# Side-chain swaps in a nanobody against glycine cleavage system H protein

The nanobody covered a patch of glycine cleavage system H protein where the N-terminal strand lies beside two short C-terminal helices and their connecting loop. This surface mixes acidic side chains, hydrophobic ones and exposed backbone. All structures and binding effects here were predicted from computer-generated interfaces, and none was measured.

Target sequence: MTEIYFSKDHEWIKVDGDEGTVGITTHAQEQLGDVVFVELPEVDAEFAKGDEVAVVESVKAASEIYAPVSGTIIAVNEVLGEEPGKVNASPEDDGWFFKIKINDKGDLSDLMGEDAYKDLTSD

Starting nanobody: QLQLVESGGGLVQAGGSMRLSCAASGSIRGYLMGWHRQAPGKQRELVAAIIISITYYDDSVKGRFTISRDNTKNTVYLQMNSLKVEDTAVYYCARRYLEDGLPYYYWGQGTQVTVSS

Structure prediction before any mutation:
Amino acid sequence: MTEIYFSKDHEWIKVDGDEGTVGITTHAQEQLGDVVFVELPEVDAEFAKGDEVAVVESVKAASEIYAPVSGTIIAVNEVLGEEPGKVNASPEDDGWFFKIKINDKGDLSDLMGEDAYKDLTSD
Amino acid sequence: QLQLVESGGGLVQAGGSMRLSCAASGSIRGYLMGWHRQAPGKQRELVAAIIISITYYDDSVKGRFTISRDNTKNTVYLQMNSLKVEDTAVYYCARRYLEDGLPYYYWGQGTQVTVSS
């Protein structure tokens, strides 16, 4: 079963077993505006929780995407190199950034579920 | 303000079982919910926590206590089995919230659990 968690930095992670798919939330892409460039990590790169993994750039700003959990990159969404606008069009689905093999699922306990994230962003 | 109300505490013989409940006045879905306990003269300590499917247990209760929740009733439970005198404490329910990226907690008033030998 796939479960979704949200970080305070507006990343989502969809977890299935020990594998997570990571992207930015609808809230985040609304704040950024039109995405024009995405810098993705290399497959097999290792990151600690909180490390910068990717960069998303819009006409207004650039923002870092941080690892919500420690782990190893197992896939990246190469479509974003040619179609960065997918981040705007489908932020929580087709606009995913990378997949990560999760070292310790206990890292997820620092994140939020949907209702807590809605409360964080409601102001 | 979110209110958390614990119930189910009381006196129980060592080796016995007890189930605590924590009713929340608002949503618990997607929040880290925890049970903490404070014995006389000791600091409050985290006993168990749950968010979505991720659970945590202190080593002293692992295998004996089970945290669970019912999101539709906004209620968290702590099933306590094989109780020991050392488990005697006031048990508090907590819900984490973030403010400026820092964790804060809503606390219940606590329920006394007394384990007699």

Residues are numbered sequentially along each chain, without an antibody numbering scheme. Each variant was built on the best design so far, called the template, and ranked against it.

## 1. I54V/R96W

The binder's Ile54, in CDR2, rested on target Tyr5 and Leu108. Its Arg96, in CDR3, lay against target Asp110 and hydrogen-bonded to the backbone of Ser109 and Leu111. With these swaps, predicted affinity fell sharply.

No reliable pose emerged. Valine shortens a hydrophobic contact and tryptophan cannot reproduce arginine's hydrogen bonding, so either could have been responsible.

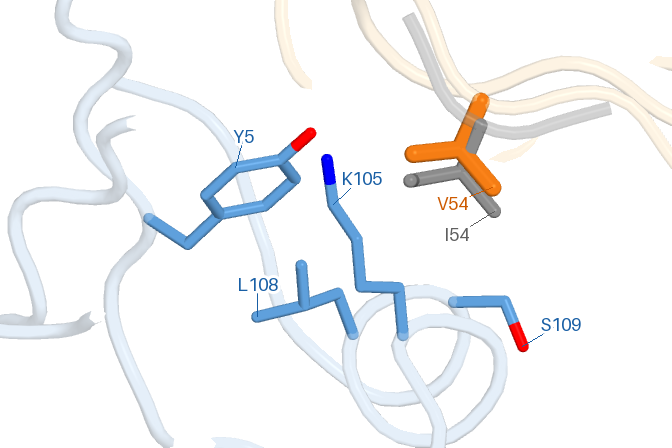
I54V overlaid on the template's pose near target Tyr5 and Leu108, with the old side chain gray, the new one orange and target residues blue. These views use one predicted model apiece and draw its polar contacts as dashes; the text follows the consensus of the predictions, so the two can differ.

## 2. I51H/L98W

The binder's Ile51 (CDR2) touched target Ser109 and Met112, and its Leu98 (CDR3) also met Met112. Computed against the template, the pair was strongly negative for binding.

The binder could not be placed with confidence. Rigid rings may have fitted poorly where aliphatic side chains had flanked the methionine.

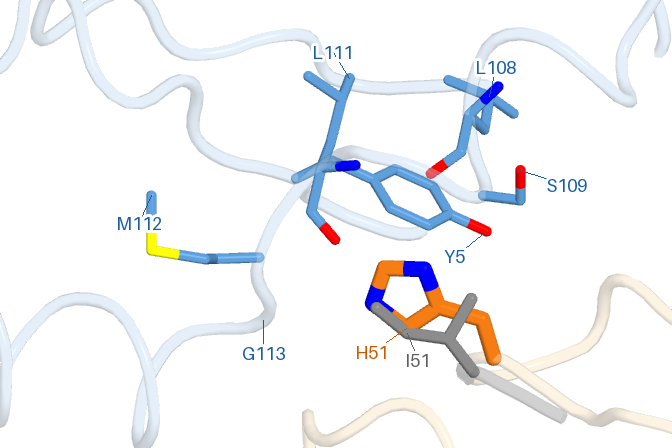
I51H beside target Tyr5, Ser109 and Met112.

## 3. L32R/L98I

Binder Leu32, in CDR1, grazed target Ser109, while binder Leu98 leaned on target Met112. Once both were swapped, the nanobody was predicted to grip more tightly, and this variant became the template.

Ile98 kept the Met112 contact and also reached target Leu120, while Arg32 brushed target Ser109 and Asp110. Binder Tyr31 gained packing on target Asp119, and binder Arg29 lost its packing on Asp115. Broader hydrophobic contact or added positive charge near an acidic surface could explain the gain.

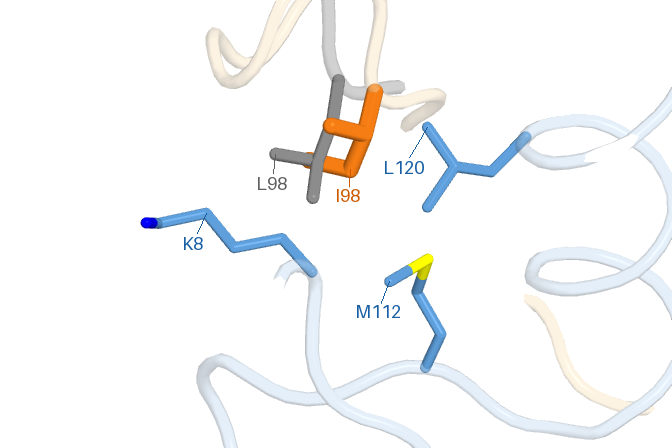
L98I with target Lys8, Met112 and Leu120.

## 4. R29G/Y31H/R32N

In CDR1, Arg29 skimmed target Asp115, and Arg32 skimmed Ser109 and Asp110. Binder Tyr31 covered target Asp115, Ala116 and Asp119, hydrogen-bonding to the last. Modelled engagement of the target waned greatly.

There was no dependable pose to inspect. Removing two positive charges near aspartates may have weakened attraction, and glycine may have loosened the loop.

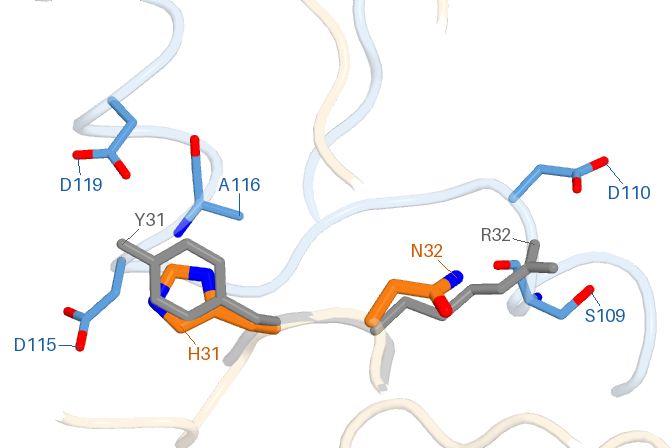
Y31H and R32N overlaid on the template's pose near target Asp110, Asp115 and Asp119.

## 5. G30P/R32L

Binder Gly30 formed a backbone-to-backbone hydrogen bond with Gly113 in the target's loop, and binder Arg32 lightly touched Ser109 and Asp110. Incorporating the swaps reduced predicted affinity severely.

The binding geometry was uncertain. Since the starting design had accommodated Leu32, proline was the likelier cause: it restricts the backbone and has no amide hydrogen to donate.

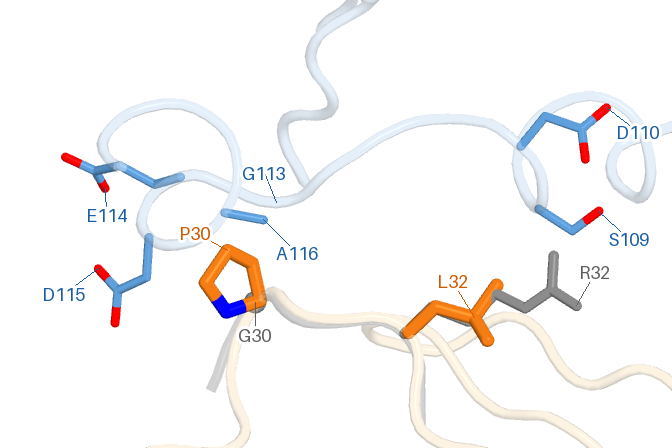
G30P and R32L overlaid on the template's pose near target Ser109, Asp110 and Gly113.

## 6. Y56G

Tyr56, in the binder's CDR2, had no consistent contact with the target. With glycine in its place, expected affinity dropped steeply.

No convincing complex formed, and direct contacts did not explain the loss. The tyrosine may have supported the shape of CDR2, which flexible glycine would do poorly.

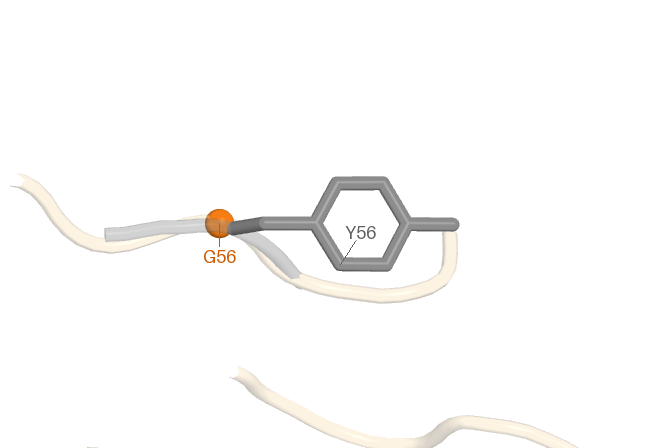
Y56G overlaid on the template's pose, with no target residue close enough to draw.

## 7. S27N/G30Y

In CDR1, Ser27 just reached target Asp115, and Gly30 bonded to the backbone of target Gly113. The computed effect on binding was heavily negative.

The pose was unresolved. A tyrosine probably crowded the close approach of the two backbones, although Asn27 could have contributed.

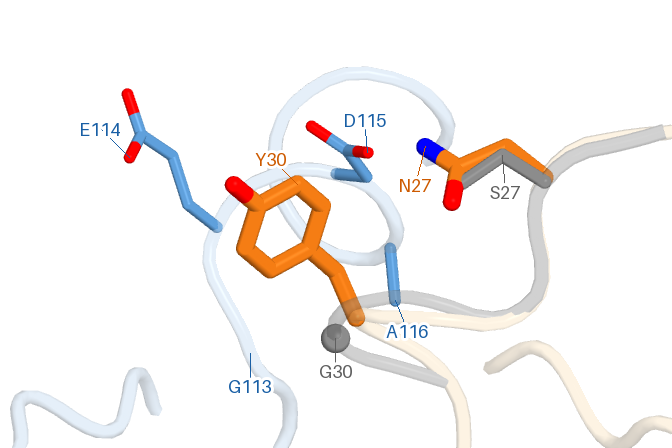
S27N and G30Y overlaid on the template's pose near target Gly113 and Asp115.

## 8. G30V/I51L/I52M

The binder's Gly30 held target Gly113, its Ile51 touched Ser109 and Met112, and its Ile52 lay on Glu3 and Tyr5 of the target's strand. After these swaps, the predicted grip was far looser.

No trustworthy placement was found. The CDR2 swaps preserved hydrophobic character, so suspicion fell on replacing Gly30, though that change was not isolated.

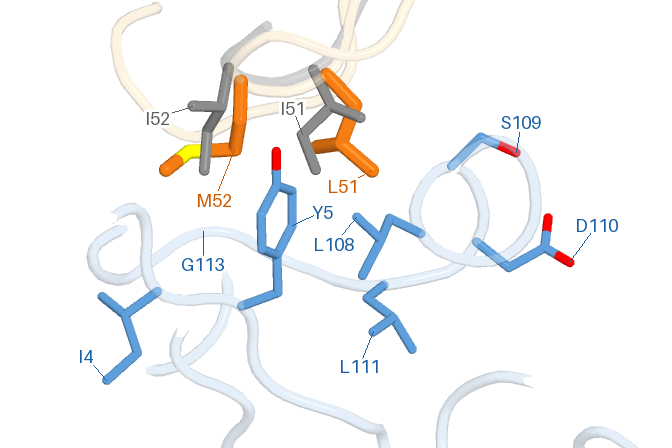
I51L and I52M overlaid on the template's pose near target Tyr5, Leu108 and Ser109.

## 9. Y31V/I51T

Binder Tyr31 spanned Asp115, Ala116 and Asp119 on a target helix, while binder Ile51 met target Ser109 and Met112. Predicted engagement weakened markedly.

The model settled on no clear pose. Valine lacks tyrosine's reach and hydrogen bonding, and threonine offers less hydrophobic surface than isoleucine, so both contacts may have suffered.

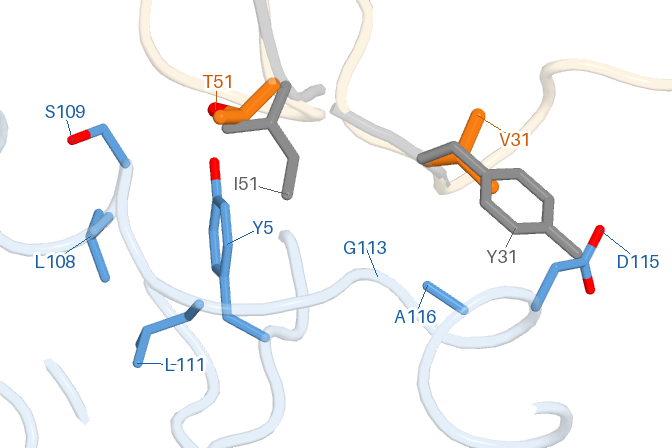
Y31V and I51T overlaid on the template's pose near target Ser109, Asp115 and Ala116.

## 10. R95H/R96W

In CDR3, Arg95 made glancing contact with target Asp119, while Arg96 lay against target Asp110 and bonded to the Leu111 backbone. Incorporating the pair was predicted to cut affinity drastically.

The complex was again poorly defined. Both variants containing Trp96 fared badly, suggesting that this acidic region favored arginine, although each carried a second swap.

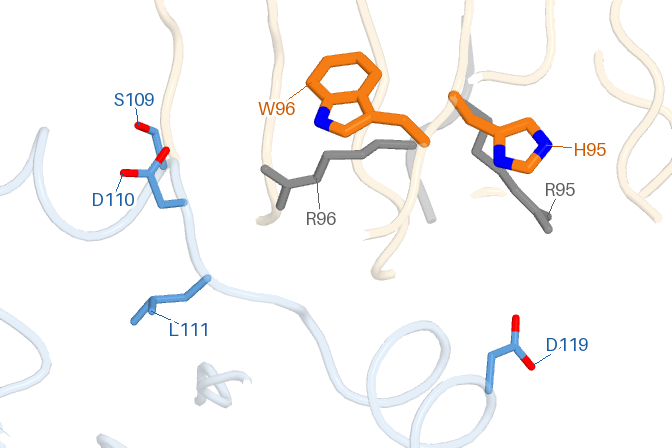
R95H and R96W overlaid on the template's pose near target Asp110, Leu111 and Asp119.

## 11. R29H

The binder's Arg29 made only marginal contact with target Asp115. With histidine there, predicted affinity increased, and the swap was carried forward.

His29 had no steady target contact itself. However, binder Gly30 gained a backbone hydrogen bond with target Ala116, and binder Arg32 gained a salt bridge to Asp110 and a hydrogen bond to the Ser109 backbone. The benefit was probably indirect, through a better seating of CDR1.

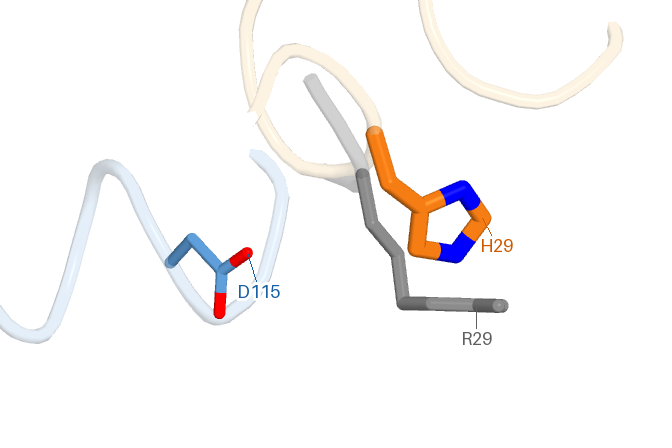
R29H near target Asp115.

## 12. Y31H/R32L/I51L

Binder Tyr31 covered target Asp115, Ala116 and Asp119; binder Arg32 bonded to Ser109 and Asp110; and binder Ile51 touched Tyr5, Ser109 and Met112. Computed against the template, the combination was positive for binding and replaced it.

His31 kept target Asp115 and Ala116, Leu51 kept Tyr5 and Ser109, and Leu32 merely grazed Ser109. Binder Arg95 gained a salt bridge to target Asp119, and Gly30 traded its Ala116 bond for one to Asp115. Binder Ile54 lost its packing on Ser109, and Arg96 a bond to the Asp110 backbone. The smaller ring at 31 may have let Arg95 approach Asp119, but no single swap could be credited.

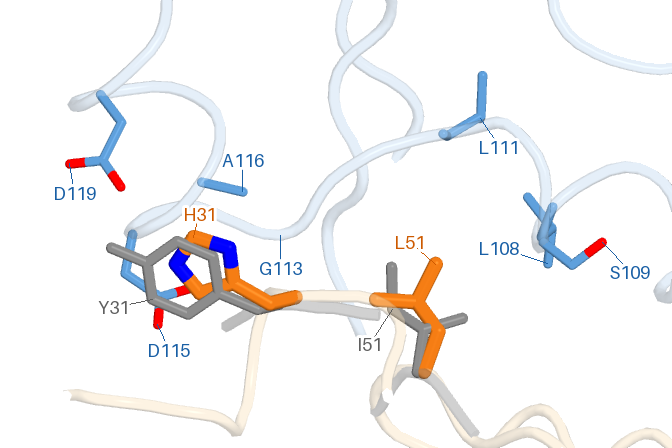
Y31H and I51L with target Ser109, Asp115, Ala116 and Asp119.

## 13. G30P/H31K

The backbone of binder Gly30 bonded to target Gly113 and Asp115, and neighboring His31 rested on target Asp115 and Ala116. Once they were swapped, the nanobody was expected to hold on much more loosely.

No credible pose resulted. Lysine might seem suited to nearby aspartates, but it removed a ring contact, and proline probably disrupted the backbone pairing.

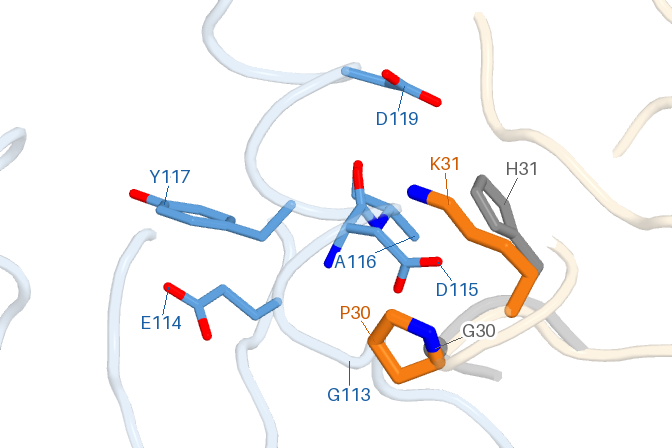
G30P and H31K overlaid on the template's pose near target Gly113, Asp115 and Ala116.

## 14. S27K/I52L/I98S

The binder's Ser27 hydrogen-bonded to target Asp115, its Ile52 lay on Glu3 and Tyr5, and its Ile98 touched Met112 and Leu120. Modelled engagement declined sharply.

The binder's position was uncertain. Small, polar serine probably gave up the hydrophobic contact at 98, though the other swaps may have shared the cost.

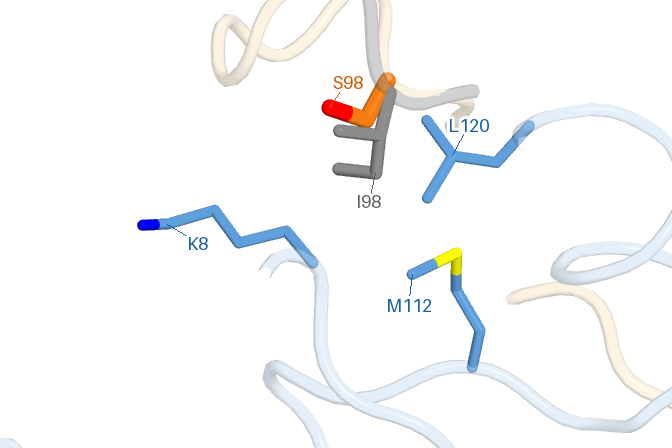
I98S overlaid on the template's pose near target Lys8, Met112 and Leu120.

## 15. I52M/I54L

In CDR2, Ile52 contacted target Glu3 and Tyr5, and Ile54 contacted target Tyr5 and Leu108. Incorporating both swaps boosted predicted affinity, giving a new template.

Met52 and Leu54 kept the same partners. Between them, binder Ser53 gained a backbone hydrogen bond to target Glu3, while in CDR1 Gly30 lost its bond to Asp115. Side chains that do not branch next to the backbone may have let CDR2 settle better against the strand.

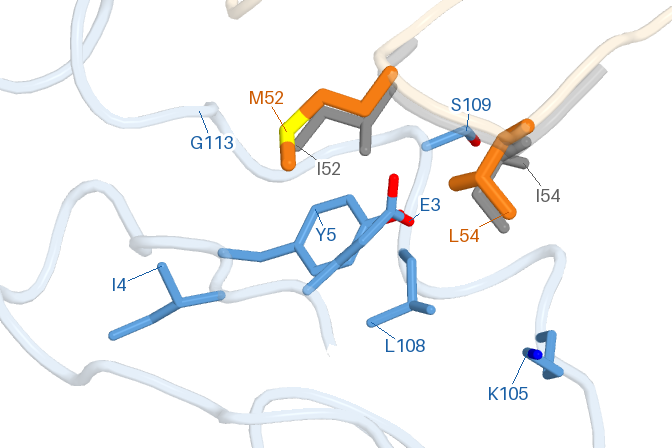
I52M and I54L with target Glu3, Tyr5 and Leu108.

## 16. S53N

Binder Ser53 hydrogen-bonded to target Glu3 through both backbone and side chain. With asparagine substituted, computed affinity decreased greatly.

Asn53 pressed against Glu3 and still hydrogen-bonded to it, but the backbone bond disappeared. The larger side chain probably spoiled a close fit that serine allowed.

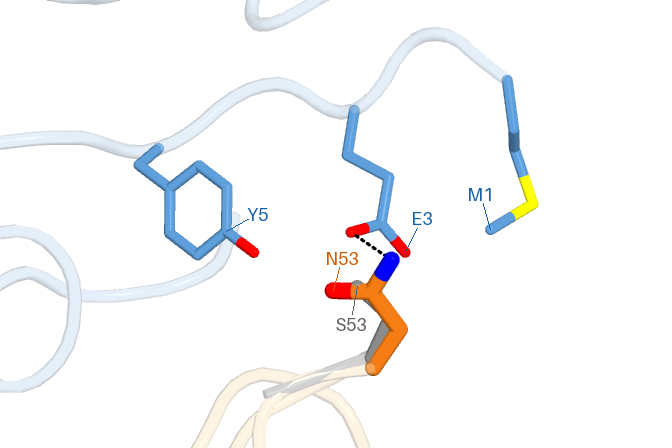
S53N with target Met1, Glu3 and Tyr5.

## 17. H29R/S53R

Binder His29 lightly brushed target Asp115, while binder Ser53 held target Glu3. Against the template, the computed outcome was strongly negative for binding.

No reliable pose was obtained, despite the added positive charge. Arg29 reversed an earlier favorable swap, and Arg53 was probably too large to preserve serine's bonding geometry.

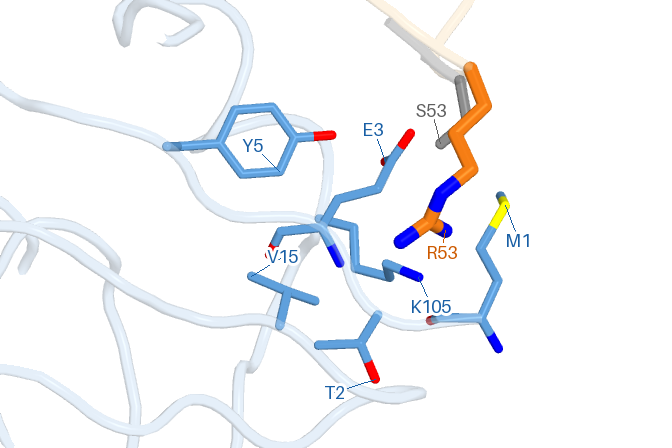
S53R overlaid on the template's pose near target Met1, Glu3 and Tyr5.

## The highest-ranked design

Variant 15 ranked best, with predicted binding far better than the start's. It carried R29H/Y31H/I51L/I52M/I54L/L98I, position 32 having returned to leucine.

Final nanobody: QLQLVESGGGLVQAGGSMRLSCAASGSIHGHLMGWHRQAPGKQRELVAAILMSLTYYDDSVKGRFTISRDNTKNTVYLQMNSLKVEDTAVYYCARRYIEDGLPYYYWGQGTQVTVSS

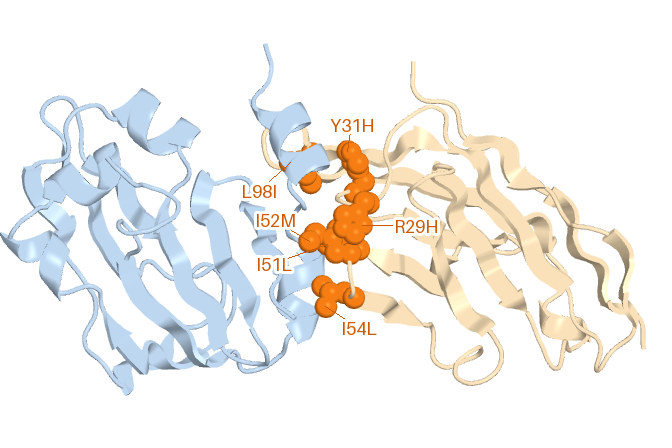
The final complex, with the target pale blue, the binder pale orange and side chains that differ from the start as orange spheres.

## What this target wants from a binder

The predictions favored nonaromatic hydrophobic side chains in two places. In CDR2, Leu51, Met52 and Leu54 gathered around target Tyr5 and reached Ser109, Glu3 and Leu108, respectively. In CDR3, Ile98 covered target Met112 and Leu120.

They also favored small residues where the binder's backbone made hydrogen bonds: Gly30 opposite target Gly113, and Ser53 opposite target Glu3. Among the aspartates, binder Arg95 paired with target Asp119, and binder Arg96 lay on Asp110 while bonding to the nearby target backbone. A hydrogen-bonding ring suited position 31, where the final model showed histidine resting on target Asp115 and Ala116 and bonding to Asp119.

The clearest changes to avoid, each tested alone, were asparagine at binder position 53 and glycine at 56. Combined swaps also argued against replacing the binder's Gly30 or Arg96, or putting polar or bulky aromatic residues at 51 and 98. Extra positive charge was no dependable route to better predicted binding on this acidic surface, and the best design had arginine at neither 29 nor 32.